Engineer: A lone tyrosine stands among the aliphatic and polar side chains of a helical site on KhpA, a bacterial RNA-binding protein. The target sequence is: MVELVEYIAKNLVENPQKVEITSVKEKDELRITLRVEQNDMGKVIGKQGKIAKAIRSILKAVSLKENIKVNLEIEEIK

The starting nanobody, numbered sequentially along its chain, is: QVQLVETGGGLVQAGGSLRLSCATSGFIDGILFEGWYRQAPGKERELVASILLADILKYADSVKGRFTISRDNAKNTISLEMNSLKPDDTAVYYCNIKPIYDLKYDNWGQGTQVTVSS

Predicted complex (target, then binder):
Amino acid sequence: MVELVEYIAKNLVENPQKVEITSVKEKDELRITLRVEQNDMGKVIGKQGKIAKAIRSILKAVSLKENIKVNLEIEEIK
Amino acid sequence: QVQLVETGGGLVQAGGSLRLSCATSGFIDGILFEGWYRQAPGKERELVASILLADILKYADSVKGRFTISRDNAKNTISLEMNSLKPDDTAVYYCNIKPIYDLKYDNWGQGTQVTVSS
Repeated sequence: MVELVEYIAKNLVENPQKVEITSVKEKDELRITLRVEQNDMGKVIGKQGKIAKAIRSILKAVSLKENIKVNLEIEEIK
Repeated sequence: QVQLVETGGGLVQAGGSLRLSCATSGFIDGILFEGWYRQAPGKERELVASILLADILKYADSVKGRFTISRDNAKNTISLEMNSLKPDDTAVYYCNIKPIYDLKYDNWGQGTQVTVSS
């Protein structure tokens, strides 16, 4: 699951070396935090959040197949 | 089980155009990434154009404005339209994919030769 987020983010951004991903498993939920540079936030979120929605939809499909709840947070590296 | 077949290559003069096609066969349960790559003799294979999440297009700087990647879901094909071709575009062209459930997928077709003469 983390590898999927990493692949997508590094193919979206201009600076893939500054893509940071952390994850925490809490009970039966995997919480993934994706951090990118300010200039790359628009590339990951997209117009009206279209790209972020697509990423979350893919994660939901995989989470149902693996029977684990997944949450994605997208944040800026400051 | 997934097979990739590249077609449409050939010999063309500089300034000419070609359209490459990549037929995919077999069952694929979701595609994350689709790309056209090229490899000239003595060089490493390089990504030329890609589609991510079936929506996001990217191009190498050397081909921006000249090449267009597209997908036809009805025919299960991925196309690369190449315009204003240059001798430096001479290479074997390959398509490839990354399935959502198999990011380690690493199968390649034979490729199709594109030769651009001056």

How do they meet?

Analyst: Every structure and outcome here is computed, and nothing is measured. The binder's Leu32, Phe33 and Lys98 lie against that tyrosine, target Tyr7. Its CDR2 reaches target Leu12 and Ile51, and its CDR3 reaches Val62. Binder Asp29 and Asp55 form salt bridges with target Lys65 and Lys50, respectively.

Engineer: Are D55R, K58Y and L103G expected to increase affinity?

Analyst: No; a large decrease is expected. With no reliable pose, I can only infer why: arginine would face target Lys50 with like charge, and glycine removes the CDR3 side chain covering target Glu3 and Leu4. Binder Lys58's hydrogen bond to the target Asn11 backbone is also at risk.

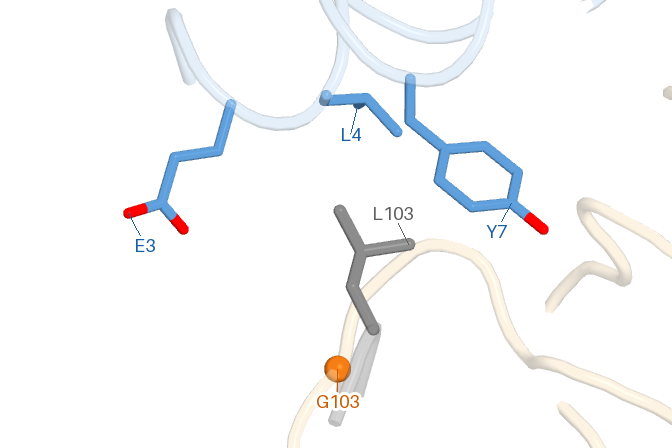
L103G overlaid on the earlier pose near Glu3, Leu4 and Tyr7, with the old side chain gray, the new orange and target residues blue. These views use one predicted model apiece and draw its polar contacts as dashes; the discussion ignores those that don't recur across predictions.

Engineer: Tell me whether L32F with L53G improves affinity.

Analyst: No, predicted affinity drops, and the placement is uncertain. Both binder leucines touch target Ile8 in the starting design. Phenylalanine may crowd that surface, while glycine may leave a gap.

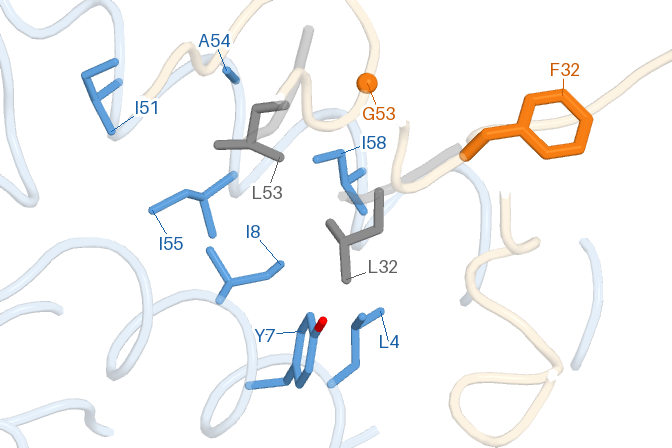
L32F and L53G near target Leu4, Tyr7, Ile8 and Ile58.

Engineer: Do D29I, L52I and D55R weaken or strengthen binding?

Analyst: They weaken it, by prediction, again without a trustworthy pose. The candidate gives up both salt-bridging aspartates and reshapes the side chain against target Asn11 and Leu12; any of these could contribute.

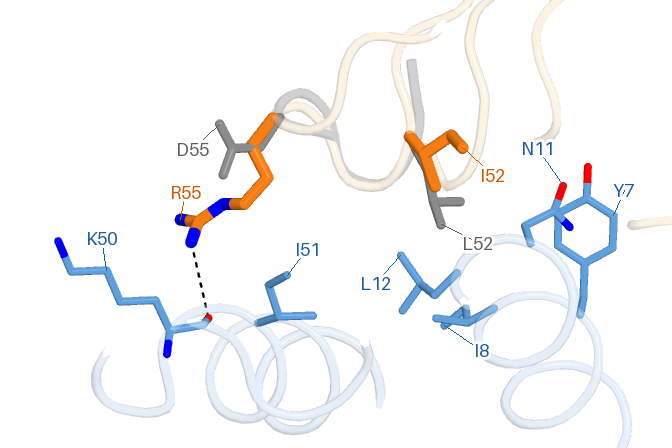
L52I and D55R near target Asn11, Leu12 and Lys50.

Engineer: Do L53W and D55Q strengthen the binder's hold?

Analyst: No, modelled binding stays roughly where it was. Tryptophan keeps target Ile58 and trades Ile8 for Ala61. Glutamine loses the salt bridge and only grazes target Ala54, so that charge pair may be dispensable.

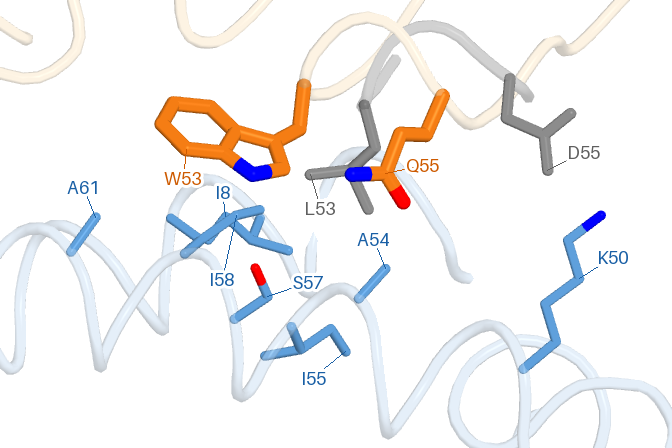
L53W and D55Q near target Lys50, Ala54, Ile58 and Ala61.

Engineer: Are F33H and I100F expected to increase affinity?

Analyst: Yes, an increase is expected, and both carry forward into the best design so far. In CDR1, histidine keeps a ring against target Tyr7 and adds a hydrogen bond to it. In CDR3, phenylalanine extends coverage from target Ile58 to Ala61 and Val62. Together they seem to outweigh losing binder Asp29's salt bridge and some leucine packing.

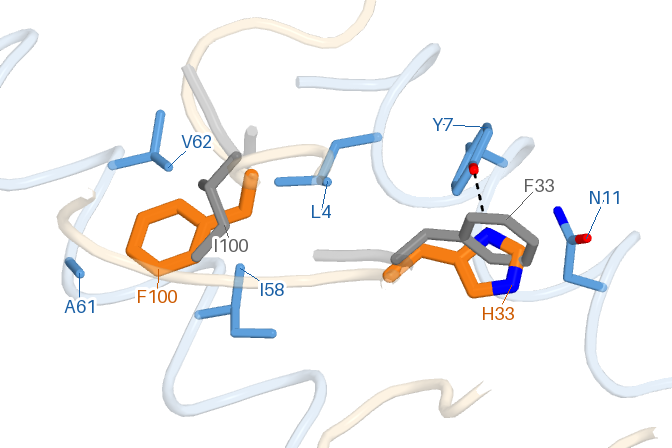
I100F and F33H near target Tyr7, Ile58, Ala61 and Val62.

Engineer: On that background, would L52I, D55N and F100V improve affinity?

Analyst: No, predicted affinity drops sharply. Isoleucine keeps leucine's partners, but asparagine finds no lasting contact, and the smaller valine gains target Leu4 while losing Ala61 and Val62. Binder His33's hydrogen bond disappears too.

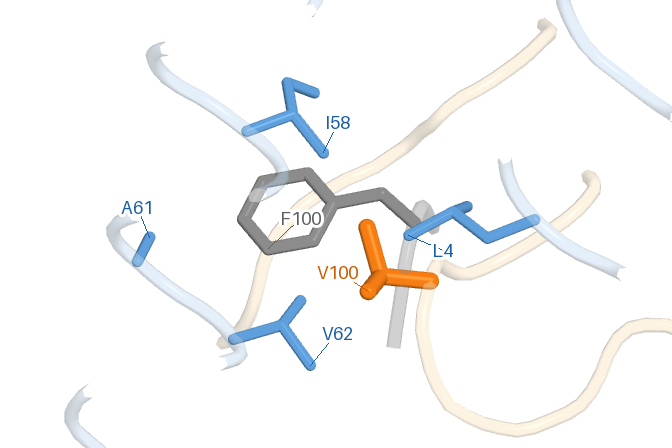
F100V near target Leu4, Ile58, Ala61 and Val62.

Engineer: Do L52Y, F100L and L103F weaken or strengthen binding?

Analyst: They weaken it greatly in the prediction, which yields no dependable pose. Rings replace the leucines at target Leu12 and Leu4, and the ring over Val62 goes. Poor shape fit is plausible but unconfirmed.

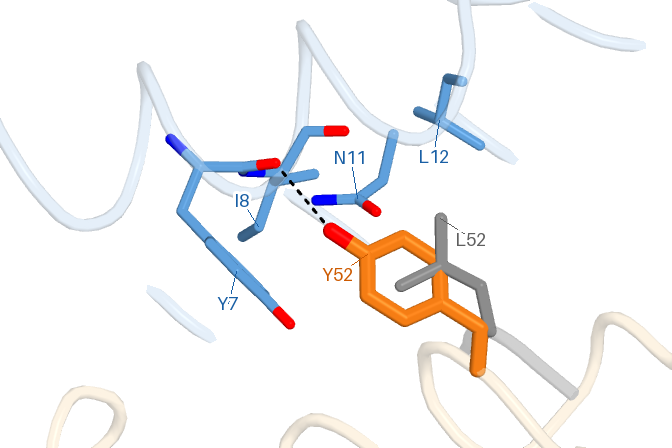
L52Y near target Tyr7, Ile8, Asn11 and Leu12.

Engineer: Do L52M, D55N and F100L strengthen the hold?

Analyst: No, modelled binding gets weaker. The bridge to target Lys50 goes, and leucine trades Ala61 for Leu4. Yet methionine adds target Ile8 and binder Asp29's bridge returns, so the contacts don't clearly explain the decline.

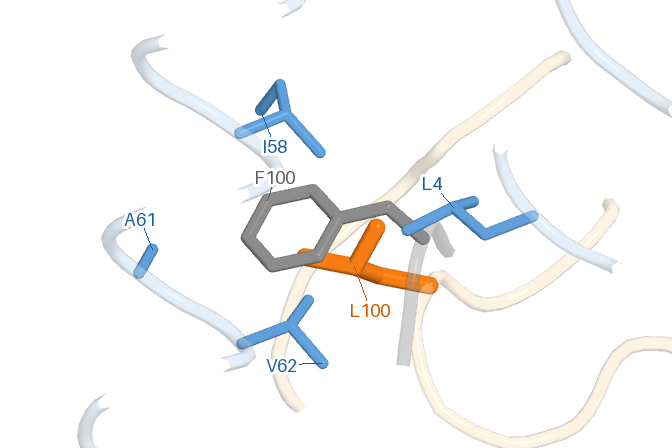
F100L near target Leu4, Ile58, Ala61 and Val62.

Engineer: Are L32S, D55T and F100W expected to increase affinity?

Analyst: No; a large decrease is expected, with the binder's position unresolved. Serine is small and polar for covering target Tyr7 and Ile8, threonine cannot form a salt bridge, and tryptophan may be oversized beside Val62.

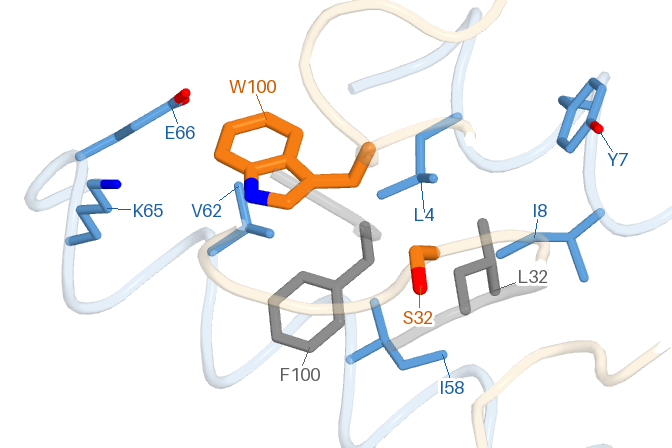
F100W and L32S near target Tyr7, Ile8, Ile58 and Val62.

Engineer: Tell me whether L52F with L53I improves affinity.

Analyst: No, predicted affinity drops. Phenylalanine spreads onto target Tyr7 and Ile8, and isoleucine settles against Ile51 and Ile58, which leucine only brushes. But binder His33 stops packing against Tyr7, perhaps displaced by the new ring.

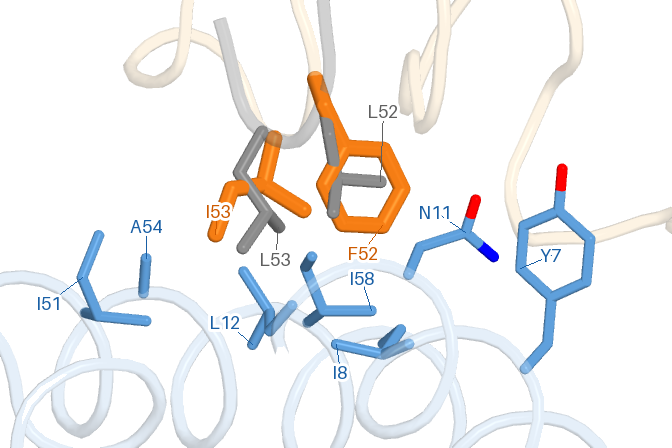
L52F and L53I near target Tyr7, Ile8, Ile51 and Ile58.

Engineer: Does L53I with D55W weaken or strengthen binding?

Analyst: Neither; the prediction is steady. Isoleucine meets target Ile58, and tryptophan replaces the salt bridge with packing against Lys50 and Ile51. Lysine's long hydrocarbon stem can serve as a nonpolar surface.

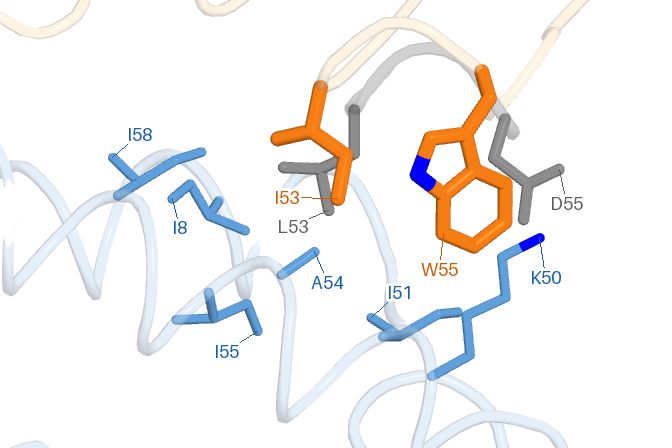
L53I and D55W near target Lys50, Ile51 and Ile58.

Engineer: Do D55Y and K98H strengthen the hold?

Analyst: No, modelled binding gets weaker. Tyrosine only skims target Lys50 and Ile51, and histidine mostly loses lysine's contact with target Tyr7. Neither mutation appears to replace what it removes.

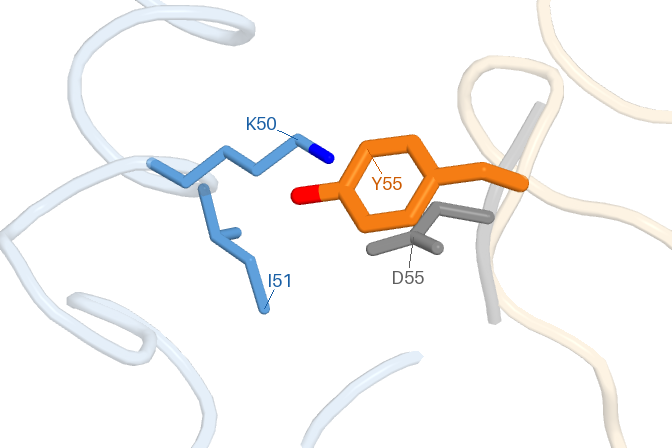
D55Y near target Lys50 and Ile51.

Engineer: Are L32M and F100R expected to increase affinity?

Analyst: No; a decrease is expected. Methionine keeps target Tyr7 and Ile8 and adds Leu4, but arginine retains only Ile58. A charge probably suits that hydrophobic patch poorly.

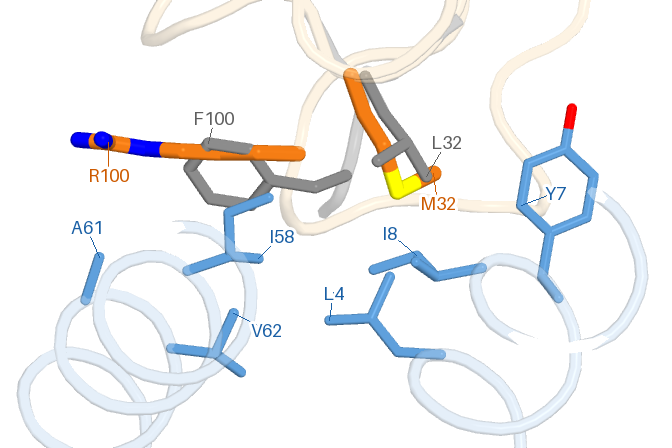
L32M and F100R near target Leu4, Tyr7, Ile58 and Val62.

Engineer: Would D55I, P99G and Y101F improve affinity?

Analyst: Yes, predicted affinity improves, making this candidate the best design so far. Isoleucine swaps the salt bridge for packing on target Lys50 and Ile51. Binder Tyr101 has no stable contact in the previous best, whereas phenylalanine lies against target Ala61, Val62 and Lys65. Glycine, like proline, makes no steady contact but might let CDR3 adjust. Their contributions can't be separated.

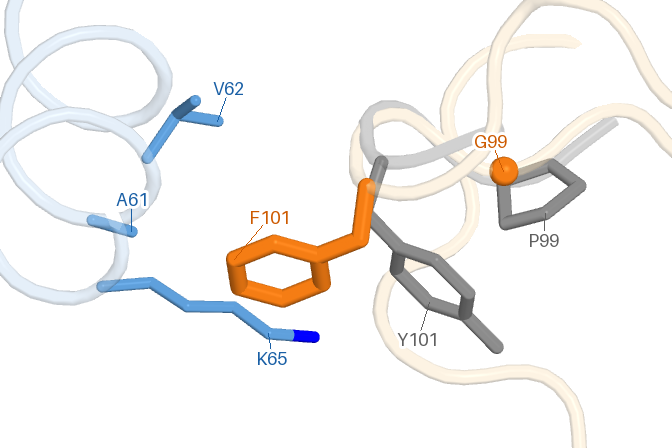
Y101F and P99G near target Ala61, Val62 and Lys65.

Engineer: With those kept, do L53D and F100Y weaken or strengthen binding?

Analyst: They weaken it severely in the prediction, and no convincing pose emerges. Aspartate would put a charge against target Ile8, and tyrosine a hydroxyl near Leu4, Ile58 and Val62. Burying either without a polar partner is likely costly.

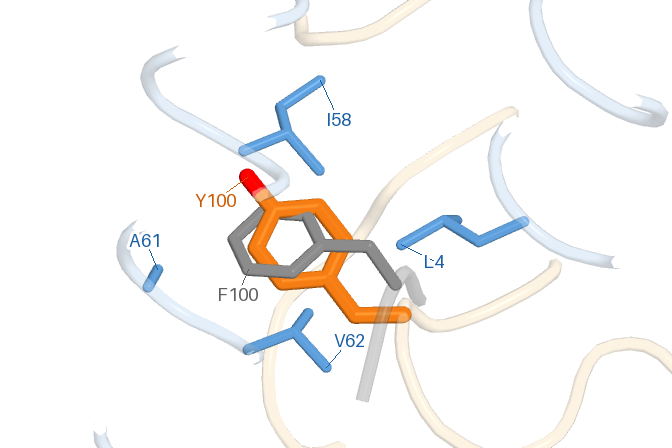
F100Y near target Leu4, Ile58, Ala61 and Val62.

Engineer: Do I56V and K58I strengthen the hold?

Analyst: Yes, they strengthen modelled binding, and both are kept. In CDR2, valine preserves the packing on target Leu12 and Ile51, while isoleucine, like the lysine before it, just brushes Asn11. Binder Leu32 regains target Leu4, but the contacts explain little of the gain.

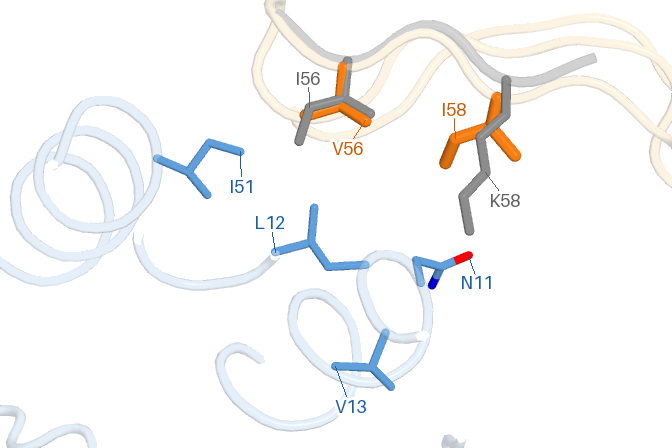
I56V and K58I near target Asn11, Leu12 and Ile51.

Engineer: Which design is best overall?

Analyst: That candidate, carrying F33H, D55I, I56V, K58I, P99G, I100F and Y101F. It is predicted to bind far better than the start, with moderate confidence in its interface: QVQLVETGGGLVQAGGSLRLSCATSGFIDGILHEGWYRQAPGKERELVASILLAIVLIYADSVKGRFTISRDNAKNTISLEMNSLKPDDTAVYYCNIKGFFDLKYDNWGQGTQVTVSS

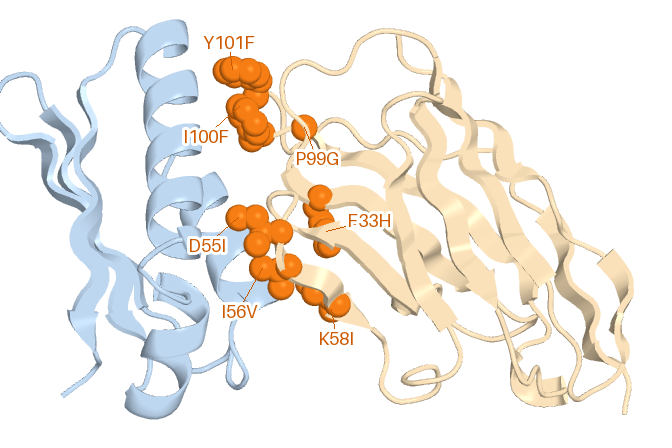
The final complex, with the target pale blue, the binder pale orange and side chains differing from the start as orange spheres.

Engineer: What does this target want from a binder?

Analyst: The predictions favor mostly nonpolar coverage of its helices, though the mutations come in groups, so individual preferences are inferred. Around target Tyr7, they favor binder Leu32, a hydrogen-bonding His33 and Lys98. Across target Leu4, Ile58, Ala61 and Val62, they favor binder Phe100 and Phe101, flanked by Leu103. Along target Ile8, Leu12, Lys50 and Ile51, they favor aliphatic side chains: binder Leu52, Leu53, Ile55 and Val56. Binder Asp29 pairs with target Lys65, but neither salt bridge appears essential.

They disfavor candidates with rings at binder position 52, glycine or aspartate at 53, arginine at 55, or a smaller, bulkier or more polar replacement for Phe100.